# Shaping a nanobody against an acyl carrier protein

The target is an acyl carrier protein from Actinomycetes, possibly a single domain of a larger protein. The binding site spans helices and loops, with acidic side chains flanking a small hydrophobic patch.

Target sequence: MSAASGRPLDRREFADLVRDEIGIDVTEAELDLPFDALTGWDSVHLLSLLVLLEKETGRPLSLPDFLDAGSLAAVHETATR

Starting nanobody sequence: EVQLLESGGGEVQPGGSLRLSCAASGFAVRDNAISWYRQAPGKQREWVSTILSDGSTHYAESVKGRFTISRDNAKNTLYLQMSSLRAEDTAVYYCAKRNFRSRSAGGGGAYYWGQGTLVTVKP

Here is the predicted structure of the unmutated complex.
């Protein structure tokens, strides 16, 4: 994490990250789809995404905080607050 | 406070049509992703359709081509137009909206749900 710059990961960057690193093709608007609507999404994807987000943000992420996330948008909000 | 109220359910013949409504308060439907779900007796709740804030629409494969989600931003109301109904469409239908503000321990993905409206397609 760059404490001096404080550049937060925005929704477009997050969508790009999900597409490029996790392999789920989503637009910025589609981040708000429920996970039930995402073809091929499963709990392994969530774990991989959380590992990646810790690396990208430099912030420790607690898995219990994400277990009830119903969408990628919820994951992003939880990870960047 | 967020509230969702479904209506328009009823009994219908196979091949028939119904339009469900979801009256929303406490948020603007134009600014939010809002979904329809359904739950048949003895089954898990199943995603049906979502309309996103940009107006794009998404459907479960089982309803694609038969159901149309739409909204009326002036009336703050979501709709589900159902046609070519089949016995397997019998369920309680719910509208749902993601709770952006409830991010306490594990709650960031929680949904607001309506009470549901029953659709029965006669055999």
């Amino acid at each position: 994490m760059s404490a001096a710059s404080g550049r937060p990961l925005d929704r477009r960057e997050f969508a790009d990250l999900v597409r490029d690193e996790i392999g789920i093709d989503v637009t910025e608007a589609e981040l708000d789809l429920p996970f039930d609507a995402l073809t091929g999404w499963d709990s392994v994807h969530l774990l991989s995404l959380l590992v990646l987000l810790e690396k990208e943000t430099g912030r420790p992420l607690s898995l219990p905080d994400f277990l009830d996330a119903g969408s990628l948008a919820a994951v992003h909000e939880t990870a960047t607050r | 406070e967020v509230q969702l109220l479904e209506s328009g359910g009823g009994e219908v013949q196979p091949g028939g049509s119904l339009r469900l409504s979801c009256a929303a308060s406490g948020f603007a439907v134009r600014d939010n992703a809002i979904s329809w779900y359904r739950q048949a007796p003895g089954k898990q709740r199943e995603w049906v359709s979502t309309i996103l804030s940009d107006g794009s629409t998404h459907y479960a494969e089982s309803v694609k081509g038969r159901f149309t989600i739409s909204r009326d931003n002036a009336k703050n109301t979501l709709y589900l137009q159902m046609s070519s109904l089949r016995a397997e469409d019998t369920a309680v239908y719910y509208c749902a909206k993601r709770n952006f503000r409830s991010r306490s321990a594990g709650g960031g993905g929680a949904y607001y749900w309506g009470q549901g409206t029953l659709v029965t397609v006669k055999p």

All structures and binding outcomes here come from computer prediction rather than experiment. Residues are numbered sequentially along each chain, without an antibody numbering scheme.

At the outset, the binder's CDR2 residues T50, L52 and H58 gather around target L33, while its framework residues Y37 and W47 meet target D36. In CDR3, R98 forms a salt bridge with target E77, and Y111 hydrogen-bonds to the backbone of target G70. Each design is made from, and compared with, the parent sequence, meaning the best one so far.

## CDR2 and the CDR3 salt bridge

The first design combines L to Y at position 52 with R to K at position 98, and is predicted to impair binding severely. In the parent sequence, L52 lies against target A29, E30, D32 and L33; the edited binder cannot be placed reliably. Tyrosine may be too bulky, or lysine a poorer partner for target E77, but the two effects cannot be separated. Neither edit is kept.

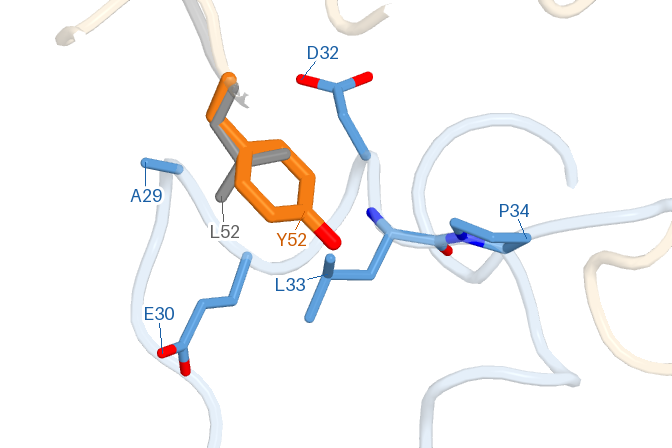
The L to Y edit at position 52 is overlaid on the parent pose, with the old side chain gray, the new one orange, and target A29, E30, D32, L33 and P34 blue. Only one of the repeated predictions is pictured each time, with dashes for its possible hydrogen bonds; the description keeps to bonds found in a majority of the models.

## Position 100 in CDR3

Changing F to D at position 100 is expected to enhance affinity. The phenylalanine rests on target E77, whereas the aspartate has no lasting contact. Since no new interaction explains the gain, one possibility is that a ring here crowds the salt bridge made by binder R98. D100 enters the parent sequence.

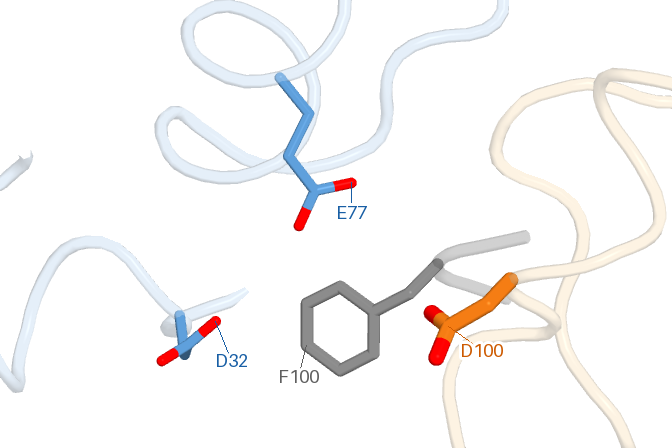
The F to D edit at position 100 is shown with target D32 and E77.

With D to Y at position 100, the design comes out far behind in the prediction. The tyrosine gains a hydrogen bond to target D32, but also puts a ring back against target E77, which fits the crowding idea. Added contacts need not make a better interface, and D100 stays.

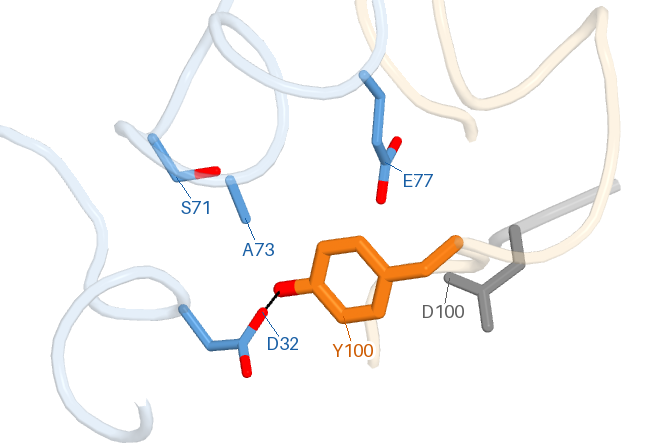
The D to Y edit at position 100 appears near target D32, S71, A73 and E77, with the parent overlaid on the new pose.

## Side chains of CDR1 and CDR3

An edit of R to S at position 30, in CDR1, leaves predicted binding about the same. Neither residue engages the target. Binder Y111 loses its hydrogen bond to target G70 at no evident cost, and the parent sequence is retained.

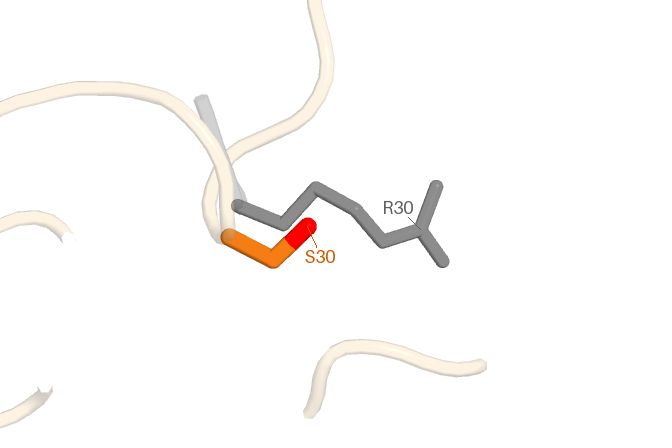
The R to S edit at position 30 has no target residue near enough to draw.

For R to G at position 103, in CDR3, the predicted effect is neutral. Neither residue holds a contact in this setting, and the bond from binder Y111 again disappears, suggesting that it contributes little. The edit is not adopted.

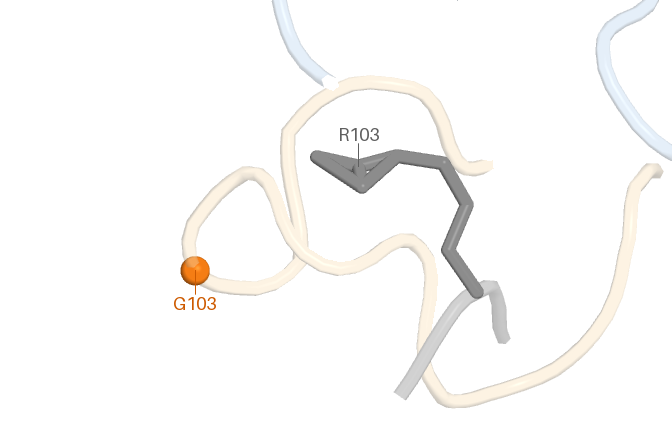
The R to G edit at position 103 is shown with the parent overlaid on the new pose and no target residue in range.

Changing A to K at position 33, in CDR1, makes the nanobody much less likely to bind, by the model. The alanine sits against target D32, and with lysine no dependable pose emerges. Although a positive charge might seem to suit an aspartate, there is probably too little room for so long a side chain. A33 remains.

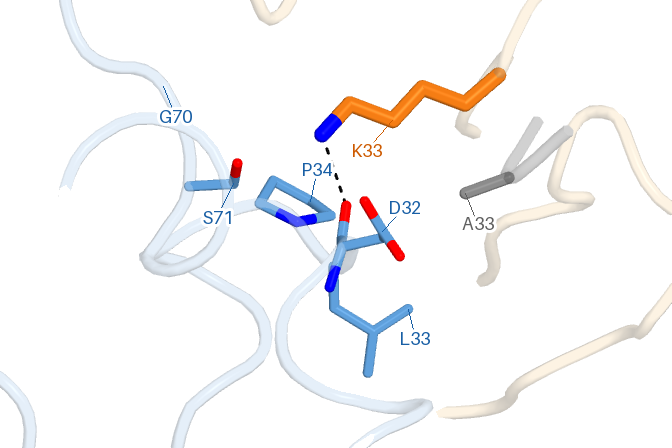
The A to K edit at position 33 is shown among target D32, L33, P34, G70 and S71.

Pairing D to Y at position 100 with A to S at position 105, both in CDR3, is expected to reduce affinity. Binder position 105 has no stable contact before or after, while Y100 again leans on target E77. A new contact between binder W47 and target P34 does not make up the loss. The earlier single edit makes tyrosine the likelier cause, and the pair is discarded.

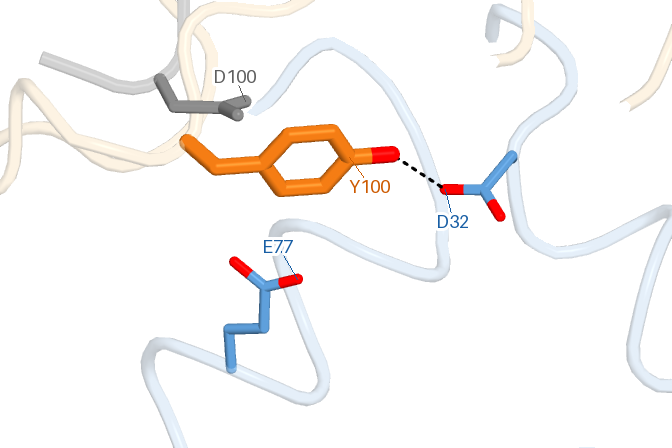
The D to Y edit at position 100 is drawn beside target D32 and E77.

## Around target L33 and P34

The predicted effect of T to Y at position 50, in CDR2, is strongly negative. The compact threonine fits against target L33, but the tyrosine design has no trustworthy placement. A large ring probably keeps the two surfaces from closing together, so T50 stays.

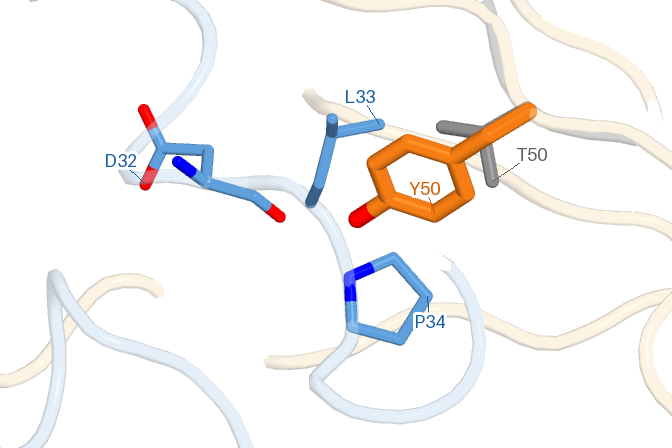
The T to Y edit at position 50 is overlaid on the parent pose beside target D32, L33 and P34.

A design with S to Y at position 35, in CDR1, and G to Y at position 109, in CDR3, comes out behind in the prediction. The original residues only graze the target. Binder Y35 now meets target P34 and hydrogen-bonds to the D32 backbone, while binder Y109 lies on target D68. However, binder Y37 loses its hydrogen bond to target D36, and binder W47 and T50 lose their packing on target D36 and L33, respectively. The added bulk seems to displace useful contacts, and both edits are dropped.

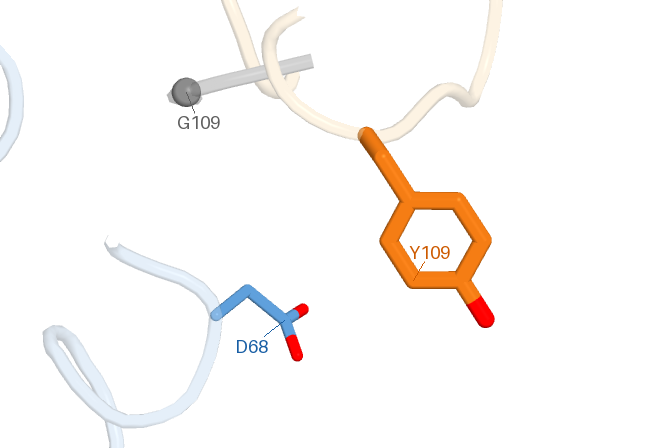
The G to Y edit at position 109 appears with target D68, with the parent overlaid on the new pose.

Together, S to F at position 35 and L to D at position 52 are predicted to impair binding greatly. No convincing pose is found. Phenylalanine may crowd target P34, and aspartate replaces a well-packed leucine with a negative charge near target E30 and D32. Either could be responsible, and neither is carried forward.

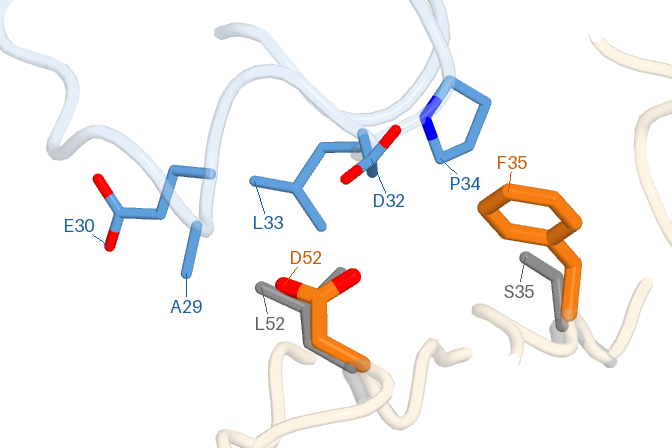
The edits L to D at position 52 and S to F at position 35 are overlaid on the parent pose near target A29, E30, D32, L33 and P34.

## Along the CDR3 loop

Combining R to I at position 103 with G to Q at position 108 makes little difference to predicted affinity. Binder I103 brushes target D68, while Q108 gives up the glycine's faint touch on target D68 and A69. Only marginal contacts change, and the parent sequence stands.

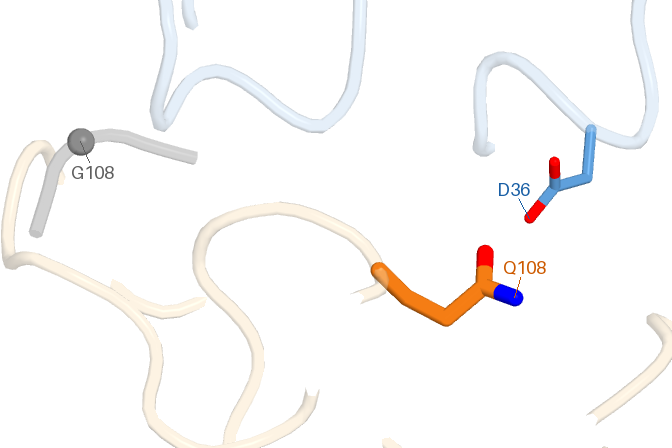
The G to Q edit at position 108 appears with target D36, with the parent overlaid on the new pose.

The combination of R to Q at position 98 and D to Y at position 100 is predicted to improve binding. The pose shifts, and binder position 98 trades its salt bridge for packing on target G70 and a hydrogen bond to target S71. Binder Y100, unlike the aspartate, hydrogen-bonds to target D32 and settles on target A73 and A74.

The same tyrosine fares badly alongside R98, so its value depends on its neighbor. Glutamine plausibly lets the ring move from a charged glutamate to a more suitable pair of alanines, though glutamine is not tested alone. Both edits join the parent sequence.

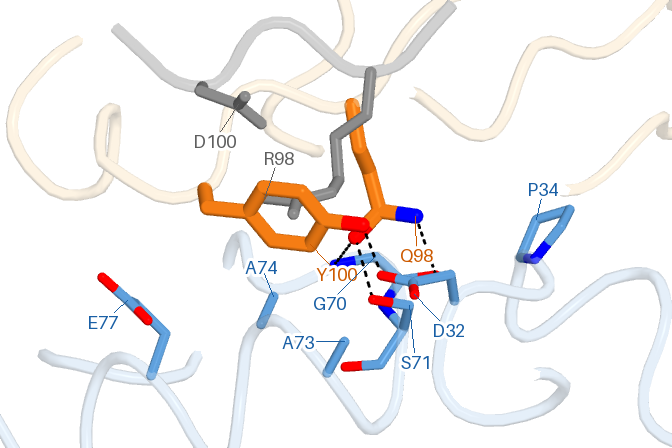
The edits R to Q at position 98 and D to Y at position 100 are shown with target D32, P34, G70, S71, A73, A74 and E77.

## The rim of the interface

With I to L at position 34, in CDR1, and A to S at position 110, in CDR3, predicted binding is essentially unchanged. Binder position 34 has no persistent contact either way. The serine turns a light touch on target D68 into a hydrogen bond to its backbone, without apparent benefit. Neither edit is kept.

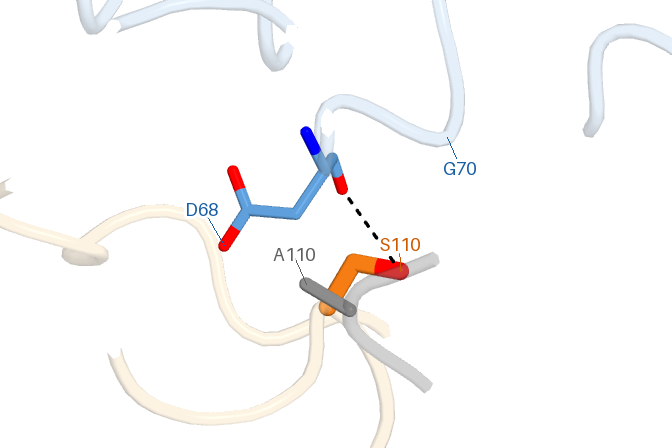
The A to S edit at position 110 is shown with target D68 and G70.

On its own, A to S at position 110 comes out level in the prediction. This time the serine merely skims target D68, as alanine does, so its hydrogen bond appears to be fragile. A110 remains.

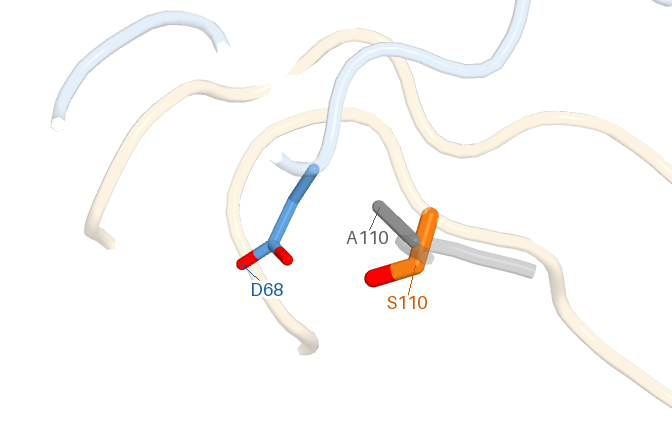
The A to S edit at position 110 is drawn beside target D68.

Changing D to T at position 54, in CDR2, has no clear effect on expected affinity. Packing against target A29 loosens to a glancing contact, suggesting that this edge matters little. The parent sequence is unchanged.

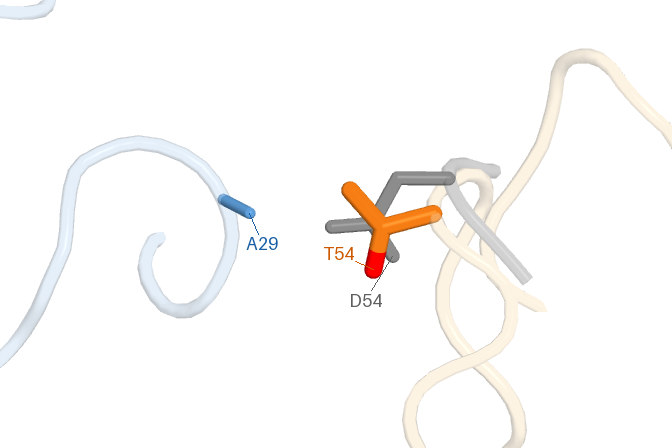
The D to T edit at position 54 is shown with target A29.

## The contacts on target P34

Making both T to A at position 50 and Y to S at position 111 is expected to reduce affinity. In the parent sequence, T50 covers target L33 and P34, while Y111 rests on that proline and bonds to the target G70 backbone. Alanine scarcely reaches L33, and serine keeps neither tyrosine contact. Binder Q98 also loses its bond to target S71, although binder W47 gains contact with the proline. Reduced packing is a likely cause, but the edits cannot be judged separately. Both are dropped.

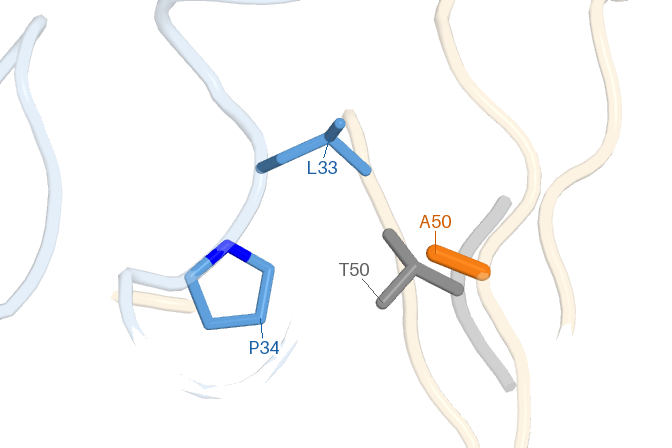
The T to A edit at position 50 is shown with target L33 and P34.

An edit of Y to F at position 111 makes the nanobody more likely to bind, by the model. The ring stays on target P34, while the hydroxyl and its bond to target G70 are gone. The contacts alone do not explain the gain; perhaps that bond fails to repay the cost of removing the hydroxyl from water. This edit is kept.

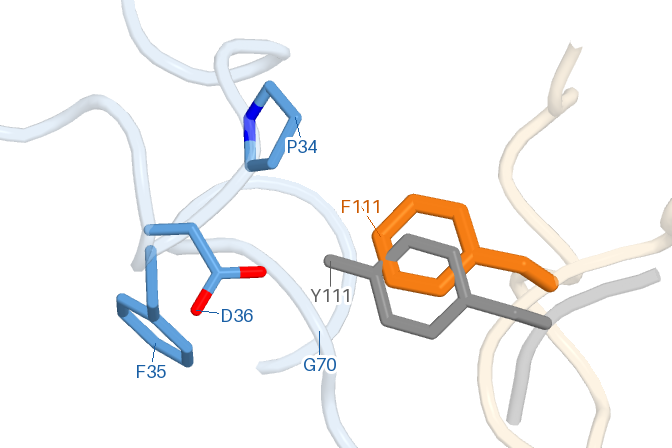
The Y to F edit at position 111 is shown with target P34, F35, D36 and G70.

## The interface as a whole

The best design carries R to Q at position 98, F to Y at position 100 and Y to F at position 111. It comes out far ahead of the start in the prediction, with a confidently modelled interface.

Final sequence: EVQLLESGGGEVQPGGSLRLSCAASGFAVRDNAISWYRQAPGKQREWVSTILSDGSTHYAESVKGRFTISRDNAKNTLYLQMSSLRAEDTAVYYCAKQNYRSRSAGGGGAFYWGQGTLVTVKP

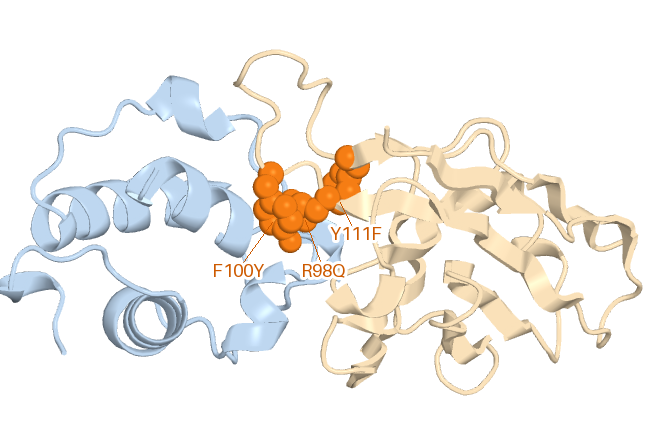
The final complex is shown with the target pale blue, the binder pale orange, and the side chains that differ from the start as orange spheres.

The predictions favor a close fit over target A29 to P34, supplied by small binder residues at 33 and 35, a compact threonine at 50, leucine at 52 and histidine at 58. The framework aromatics Y37 and W47 hold target D36, although they, like H58, are never varied.

In CDR3, the predictions favor neutral, polar Q98 against target G70 and S71, paired with Y100 reaching target D32, A73 and A74. At binder position 111, they prefer a ring without a hydroxyl on target P34. In the final model, binder R101 takes over the salt bridge to target E77 and binder R103 bonds to the target D65 backbone, though both lie near the like charge of target R81.

The features to avoid, by these predictions, are long or bulky side chains at binder positions 33 and 50, and a ring at 100 while arginine occupies 98. Aromatics at 35, replacements for L52, and shrinking 50 and 111 also look unfavorable, though that evidence comes only from paired edits.